Scientist: The target is the AAA family ATPase p60 katanin from Sulfolobaceae.

Target sequence: MSAQVMLEDMARKYAILAVKADKEGKVDDAITYYKKAIEVLSQIIVLYPESVARTAYEQMINEYKKRISYLEKVLPASSDGSG

Starting minibinder: SAAAALFAAISFLKRAARSKSALRKVLIAIRMFKRYARRALASDDIPPSEKRDLKALFFLLSWSKSEARELIRELSEGGDDEDEEEEEEEEEEE

Backbone model:
Amino acid sequence: MSAQVMLEDMARKYAILAVKADKEGKVDDAITYYKKAIEVLSQIIVLYPESVARTAYEQMINEYKKRISYLEKVLPASSDGSG
Amino acid sequence: SAAAALFAAISFLKRAARSKSALRKVLIAIRMFKRYARRALASDDIPPSEKRDLKALFFLLSWSKSEARELIRELSEGGDDEDEEEEEEEEEEE
Repeated sequence: MSAQVMLEDMARKYAILAVKADKEGKVDDAITYYKKAIEVLSQIIVLYPESVARTAYEQMINEYKKRISYLEKVLPASSDGSG
Repeated sequence: SAAAALFAAISFLKRAARSKSALRKVLIAIRMFKRYARRALASDDIPPSEKRDLKALFFLLSWSKSEARELIRELSEGGDDEDEEEEEEEEEEE
């Protein structure tokens, strides 16, 4: 079993956790898990830049970033942005 | 590969551990494998594809270490910060 497949499995684990938290209305948890999935996918691209799956990784990263941006805008307090 | 099988075994043991003591033993094993991987990465004789895989495994092991520490904290119920990390001084065997 290759290390690349293990990294993909880790990213999928966090994506599943993110979607579950999102469906349950746990917005902060969903954002956290989407960010973790993005972090792992980005690492795969760094280590395996010529992978035939690179486009799929980038598409997933874009989708999760869009979802995070949406979730941050619907936060009732809109006061998270210390960053 | 043997490194990948070992990572899978560590992940299984981490999932099966039901106590802080068992999880700490898993942390020790992770530390040993990270040290081994770091020494292998310092070698100049590793093919580039194998070097990438070792870096990926190092990342996976570091991530598993963080998860195990978090589980230990949750089992402690957060009351006492029992930093009872046994004095596992890193032995600088260099």

Colleague: All structures and binding effects discussed here are predicted, not measured.

Scientist: What do the binder substitutions F7I and E67W do?

Colleague: Predicted affinity falls. Phe7 in helix 1 originally rests against target Met6, while Glu67 in helix 3 salt-bridges target Lys13 and hydrogen-bonds to target Tyr14. The variant has no reliable placement, and either substitution could be responsible.

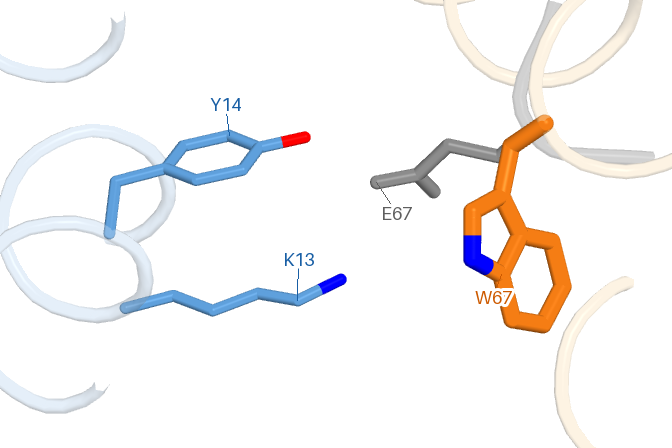
E67W is overlaid on the earlier pose near target Lys13 and Tyr14, with the old side chain gray, the new orange and target residues blue. The close-ups each come from a single predicted structure, whose polar contacts are dashed; the text follows the consensus of the predictions, so the two can differ.

Scientist: How about F7Y, D53E and L60N?

Colleague: That design is inferior by the score, and its pose is uncertain. In helix 3, Asp53 normally hydrogen-bonds to target Tyr48, and Leu60 covers target Met6, Leu7 and Met10. Polar asparagine probably suits that greasy patch poorly, though its effect isn't isolated.

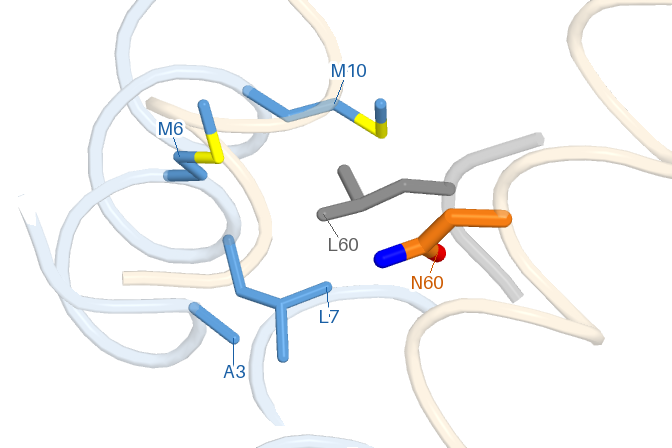
L60N is overlaid near target Ala3, Met6, Leu7 and Met10.

Scientist: And A8I, D53Y and L57A?

Colleague: Predicted affinity falls, with no dependable pose. Binder Ala8 and Leu57 only graze target Met6, whereas Asp53 meets target Ala3 and Tyr48. Bulky tyrosine may not preserve aspartate's hydrogen bond.

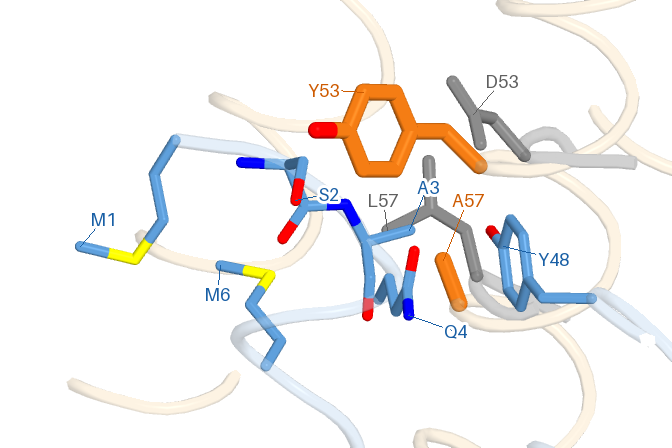
D53Y and L57A are overlaid near target Ala3, Met6 and Tyr48.

Scientist: What happens with A56P and F59Y?

Colleague: By the score, it is inferior. Binder Ala56 sits against target Leu7, and Phe59 against target Leu7, Val40 and Gln43. The new contacts are unclear, but proline could distort helix 3, and tyrosine's hydroxyl could be costly to bury.

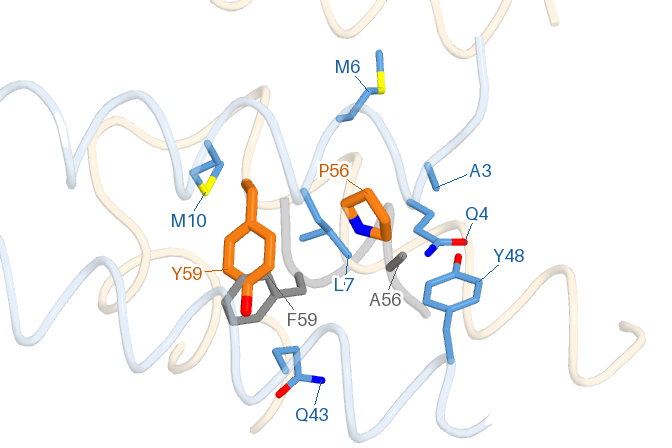
A56P and F59Y are overlaid near target Leu7, Met10 and Gln43.

Scientist: What about A4E with L60H?

Colleague: Predicted affinity falls, so the start remains the best design so far. Binder Ala4 skims target Met1 and Met6, and Leu60 occupies the hydrophobic patch. Both substitutions bring polarity toward nonpolar side chains, perhaps explaining why no convincing complex emerges.

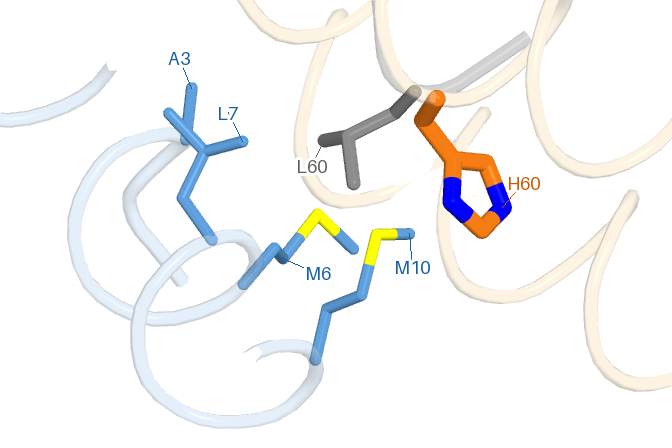
L60H is overlaid near target Ala3, Met6, Leu7 and Met10.

Scientist: And L60M alone?

Colleague: Predicted affinity rises, making this the best design so far. Binder Met60 keeps leucine's contacts with target Met6, Leu7 and Met10 and also reaches target Ala3. A flexible, still nonpolar chain apparently fits better, even though binder Glu67 loses its salt bridge to target Lys13.

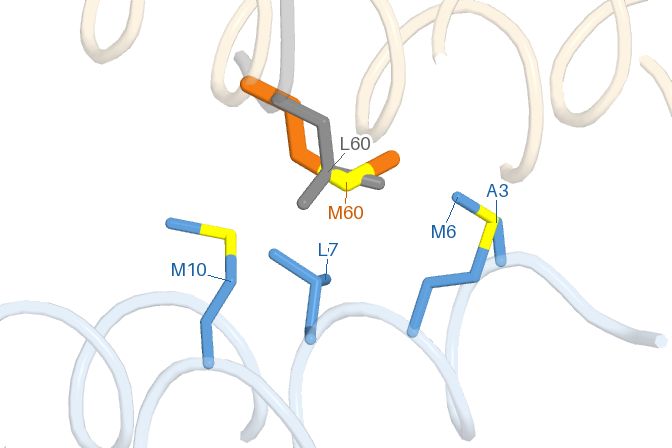
L60M is shown with target Ala3, Met6, Leu7 and Met10.

Scientist: Keeping Met60, what does F59H do?

Colleague: It is far inferior by the score, and cannot be placed reliably. Histidine is smaller and more polar than phenylalanine, so it probably covers target Leu7 and Val40 less well.

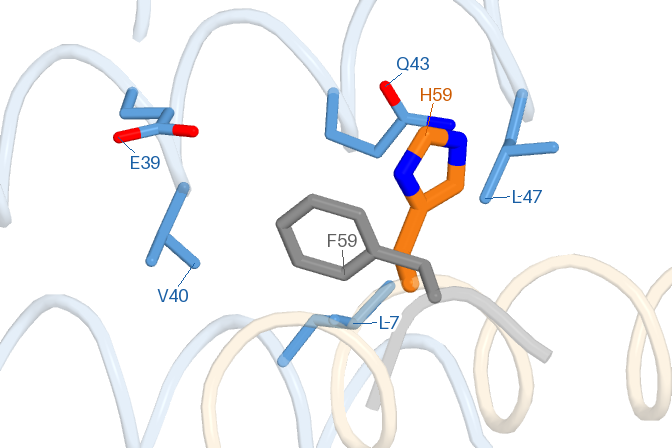
F59H is overlaid near target Leu7, Val40 and Gln43.

Scientist: How do F7Y, F59Y and E70D fare?

Colleague: Predicted affinity falls, leaving the binding arrangement uncertain. Binder Glu70 has no steady partner beforehand, while both phenylalanines touch hydrophobic target residues. Added hydroxyls may be unwelcome there, but the three effects can't be separated.

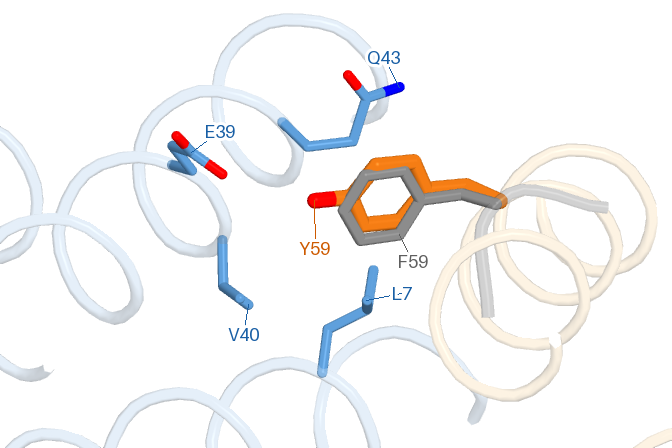
F59Y is shown with target Leu7, Glu39, Val40 and Gln43.

Scientist: What about S49D?

Colleague: This design is superior by the score, and Asp49 is carried forward. Neither serine nor aspartate at this helix 3 position consistently touches the target. Elsewhere, binder Glu67 gains a salt bridge to target Lys36, but local contacts don't explain the result.

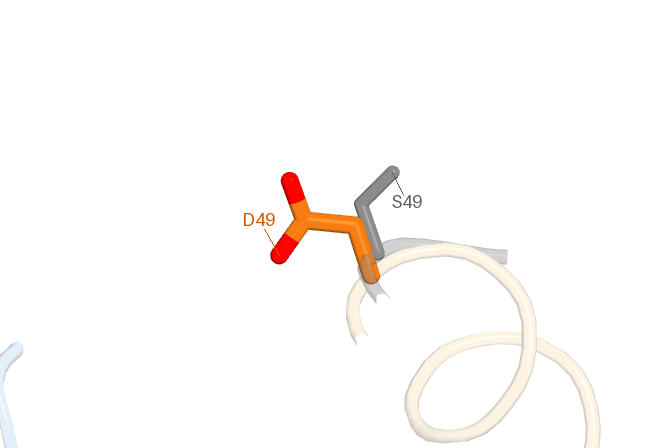
S49D is shown with no target residue close enough to draw.

Scientist: And R52A, D53E and F59L?

Colleague: Predicted affinity falls sharply, without a trustworthy pose. Binder Arg52 lies against target Leu47 and Tyr48, beside Asp53's hydrogen bond. Trimming the arginine, lengthening the acid and removing Phe59's ring could each loosen helix 3's hold.

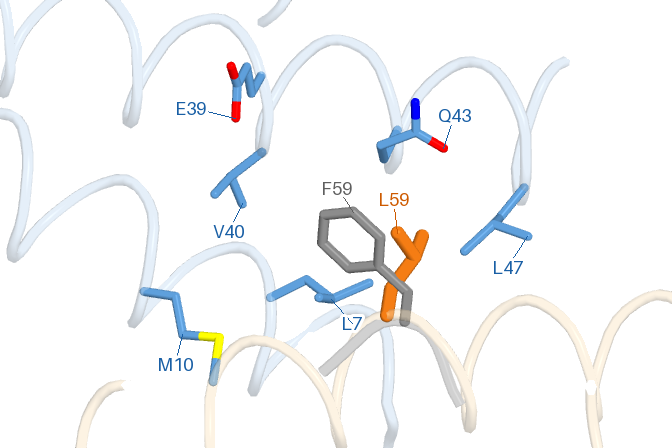
F59L is shown with target Leu7, Val40 and Gln43.

Scientist: What comes of F7I, R15L and F59E?

Colleague: The design is far inferior by the score, its placement unresolved. Replacing binder Arg15 removes a like charge near target Lys13, which might help. However, Glu59 would bring charge against target Leu7 and Val40, plausibly a greater cost.

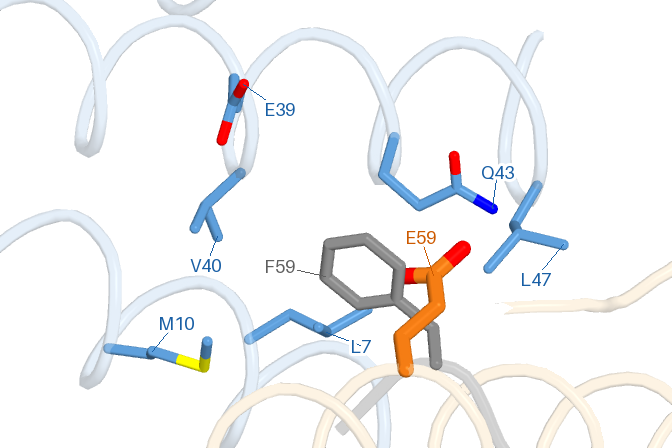
F59E is overlaid near target Leu7, Val40 and Gln43.

Scientist: How about F58R with W63R?

Colleague: Predicted affinity rises, and both join the best design so far. Binder Trp63 spans target Met10, Tyr14, Lys36, Glu39 and Val40, hydrogen-bonding to Tyr14. Arg63 keeps the Met10 contact and forms a salt bridge with Glu39. That pairing may offset the reduced packing and the loss of binder Glu67's bridge to target Lys36. Binder position 58 makes no steady contact either way, but could contribute indirectly.

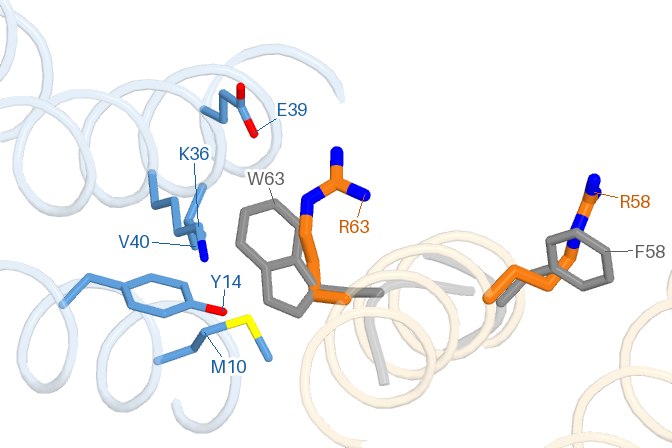
W63R and F58R are shown with target Met10, Tyr14, Lys36 and Glu39.

Scientist: What do R52H, F59R and E67M give?

Colleague: A large fall in predicted affinity, with no clear pose. They alter Arg52's packing against target Leu47 and Tyr48, put charge in Phe59's largely hydrophobic site, and remove the carboxylate that hydrogen-bonds to target Tyr14. Any of these could matter.

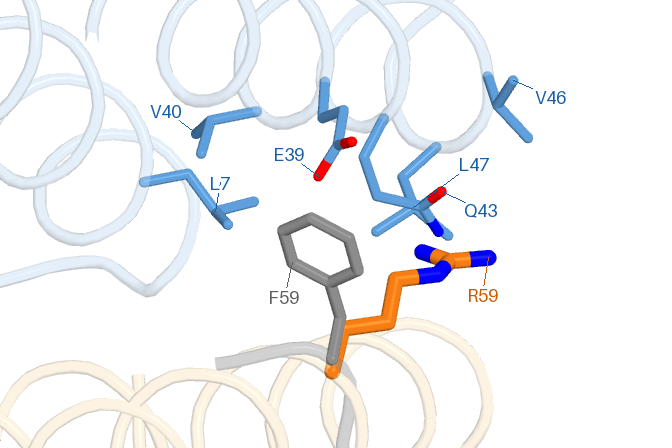
F59R is overlaid near target Leu7, Glu39, Val40 and Gln43.

Scientist: And A3P, A4I and F7V in helix 1?

Colleague: Together they are superior by the score, so all three stay. Binder position 3 still lacks a steady contact. Binder Ala4 rests on target Ser2 and Met6, whereas Ile4 only brushes those and target Met1 and Ala3. Val7 keeps target Met6 but loses Phe7's contact with target Met10, while binder Leu57 now presses against target Ala3. The helices may settle differently, though the contacts offer no clear explanation.

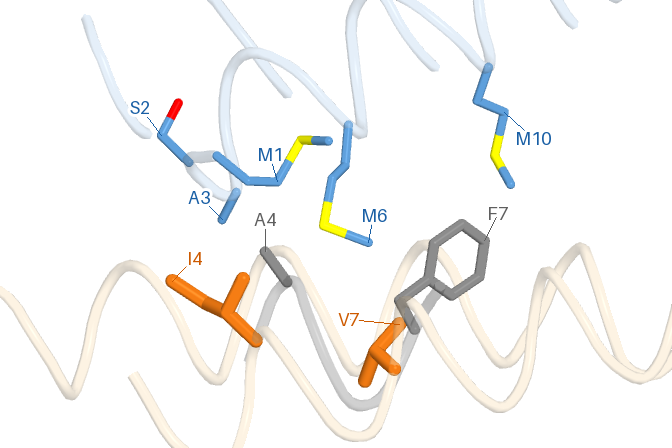
A4I and F7V are shown with target Met1, Ser2, Ala3, Met6 and Met10.

Scientist: What about S11Q, E67D and E90D?

Colleague: Predicted affinity rises, and these are kept too. Binder Asp67 retains glutamate's packing and hydrogen bond with target Tyr14 and adds a salt bridge to target Lys36, which binder Glu70 now also engages. Gln11 in helix 1 newly grazes target Met10, while loop position 90 remains without a steady partner. The charge pairing is a plausible cause, though no substitution is tested alone.

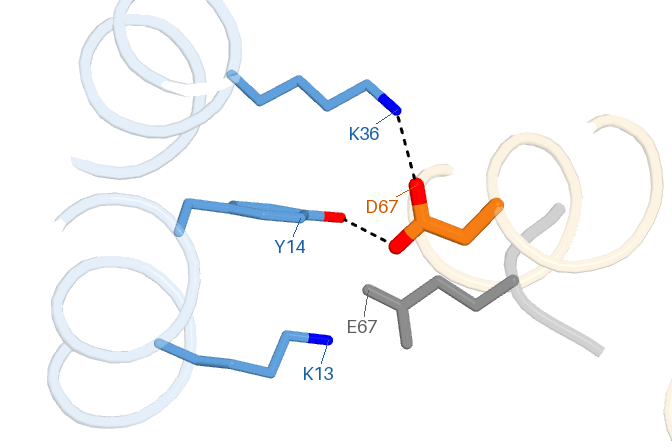
E67D is shown with target Lys13, Tyr14 and Lys36.

Scientist: And I4P?

Colleague: Predicted affinity falls steeply. Binder Ile4 lightly touches target Met1, Ala3 and Met6, and Pro4 still brushes both methionines. So small a difference hardly explains the drop; a second proline directly after binder Pro3 may disturb helix 1.

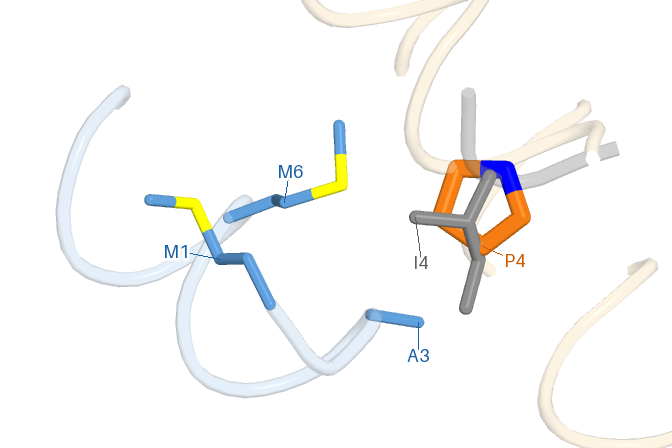
I4P is shown with target Met1, Ala3 and Met6.

Scientist: Which design is best overall?

Colleague: The one carrying A3P, A4I, F7V, S11Q, S49D, F58R, L60M, W63R, E67D and E90D. It is far superior to the start by the score, with a confidently predicted interface.

Final sequence: SAPIALVAAIQFLKRAARSKSALRKVLIAIRMFKRYARRALASDDIPPDEKRDLKALRFMLSRSKSDARELIRELSEGGDDEDEEEEEEDEEEE

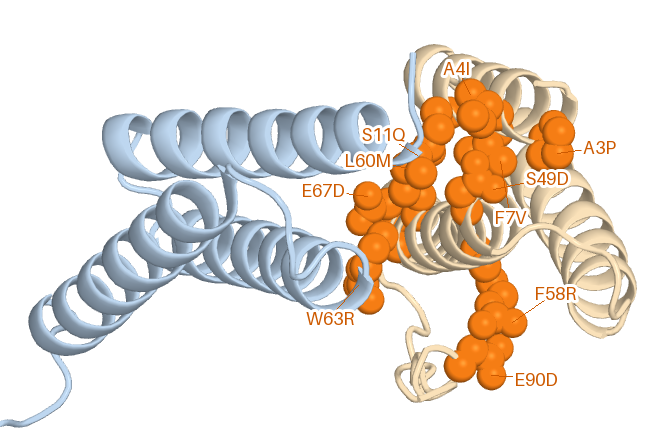
The final complex shows the target in pale blue and the binder in pale orange, with side chains changed from the start as orange spheres.

Scientist: What does this target want from a binder?

Colleague: The predictions favor an interface carried by helix 3, with a hydrophobic center: binder Ala56, Phe59 and Met60 over target Met6, Leu7, Met10 and Val40, supported by Leu57 and by Val7 from helix 1. At one end, they favor binder Arg52 and Lys55 lying against target Leu47, with Asp53 hydrogen-bonding to target Tyr48. At the other, they favor complementary charges: binder Arg63 facing target Glu39, and acids at 67 and 70 facing target Lys36, with Asp67 also bonding to target Tyr14.

They disfavor proline at binder position 4 and, less certainly, polar side chains at 60. Every design replacing Phe59 or Asp53 also loses predicted affinity, although among those only F59H is tested alone.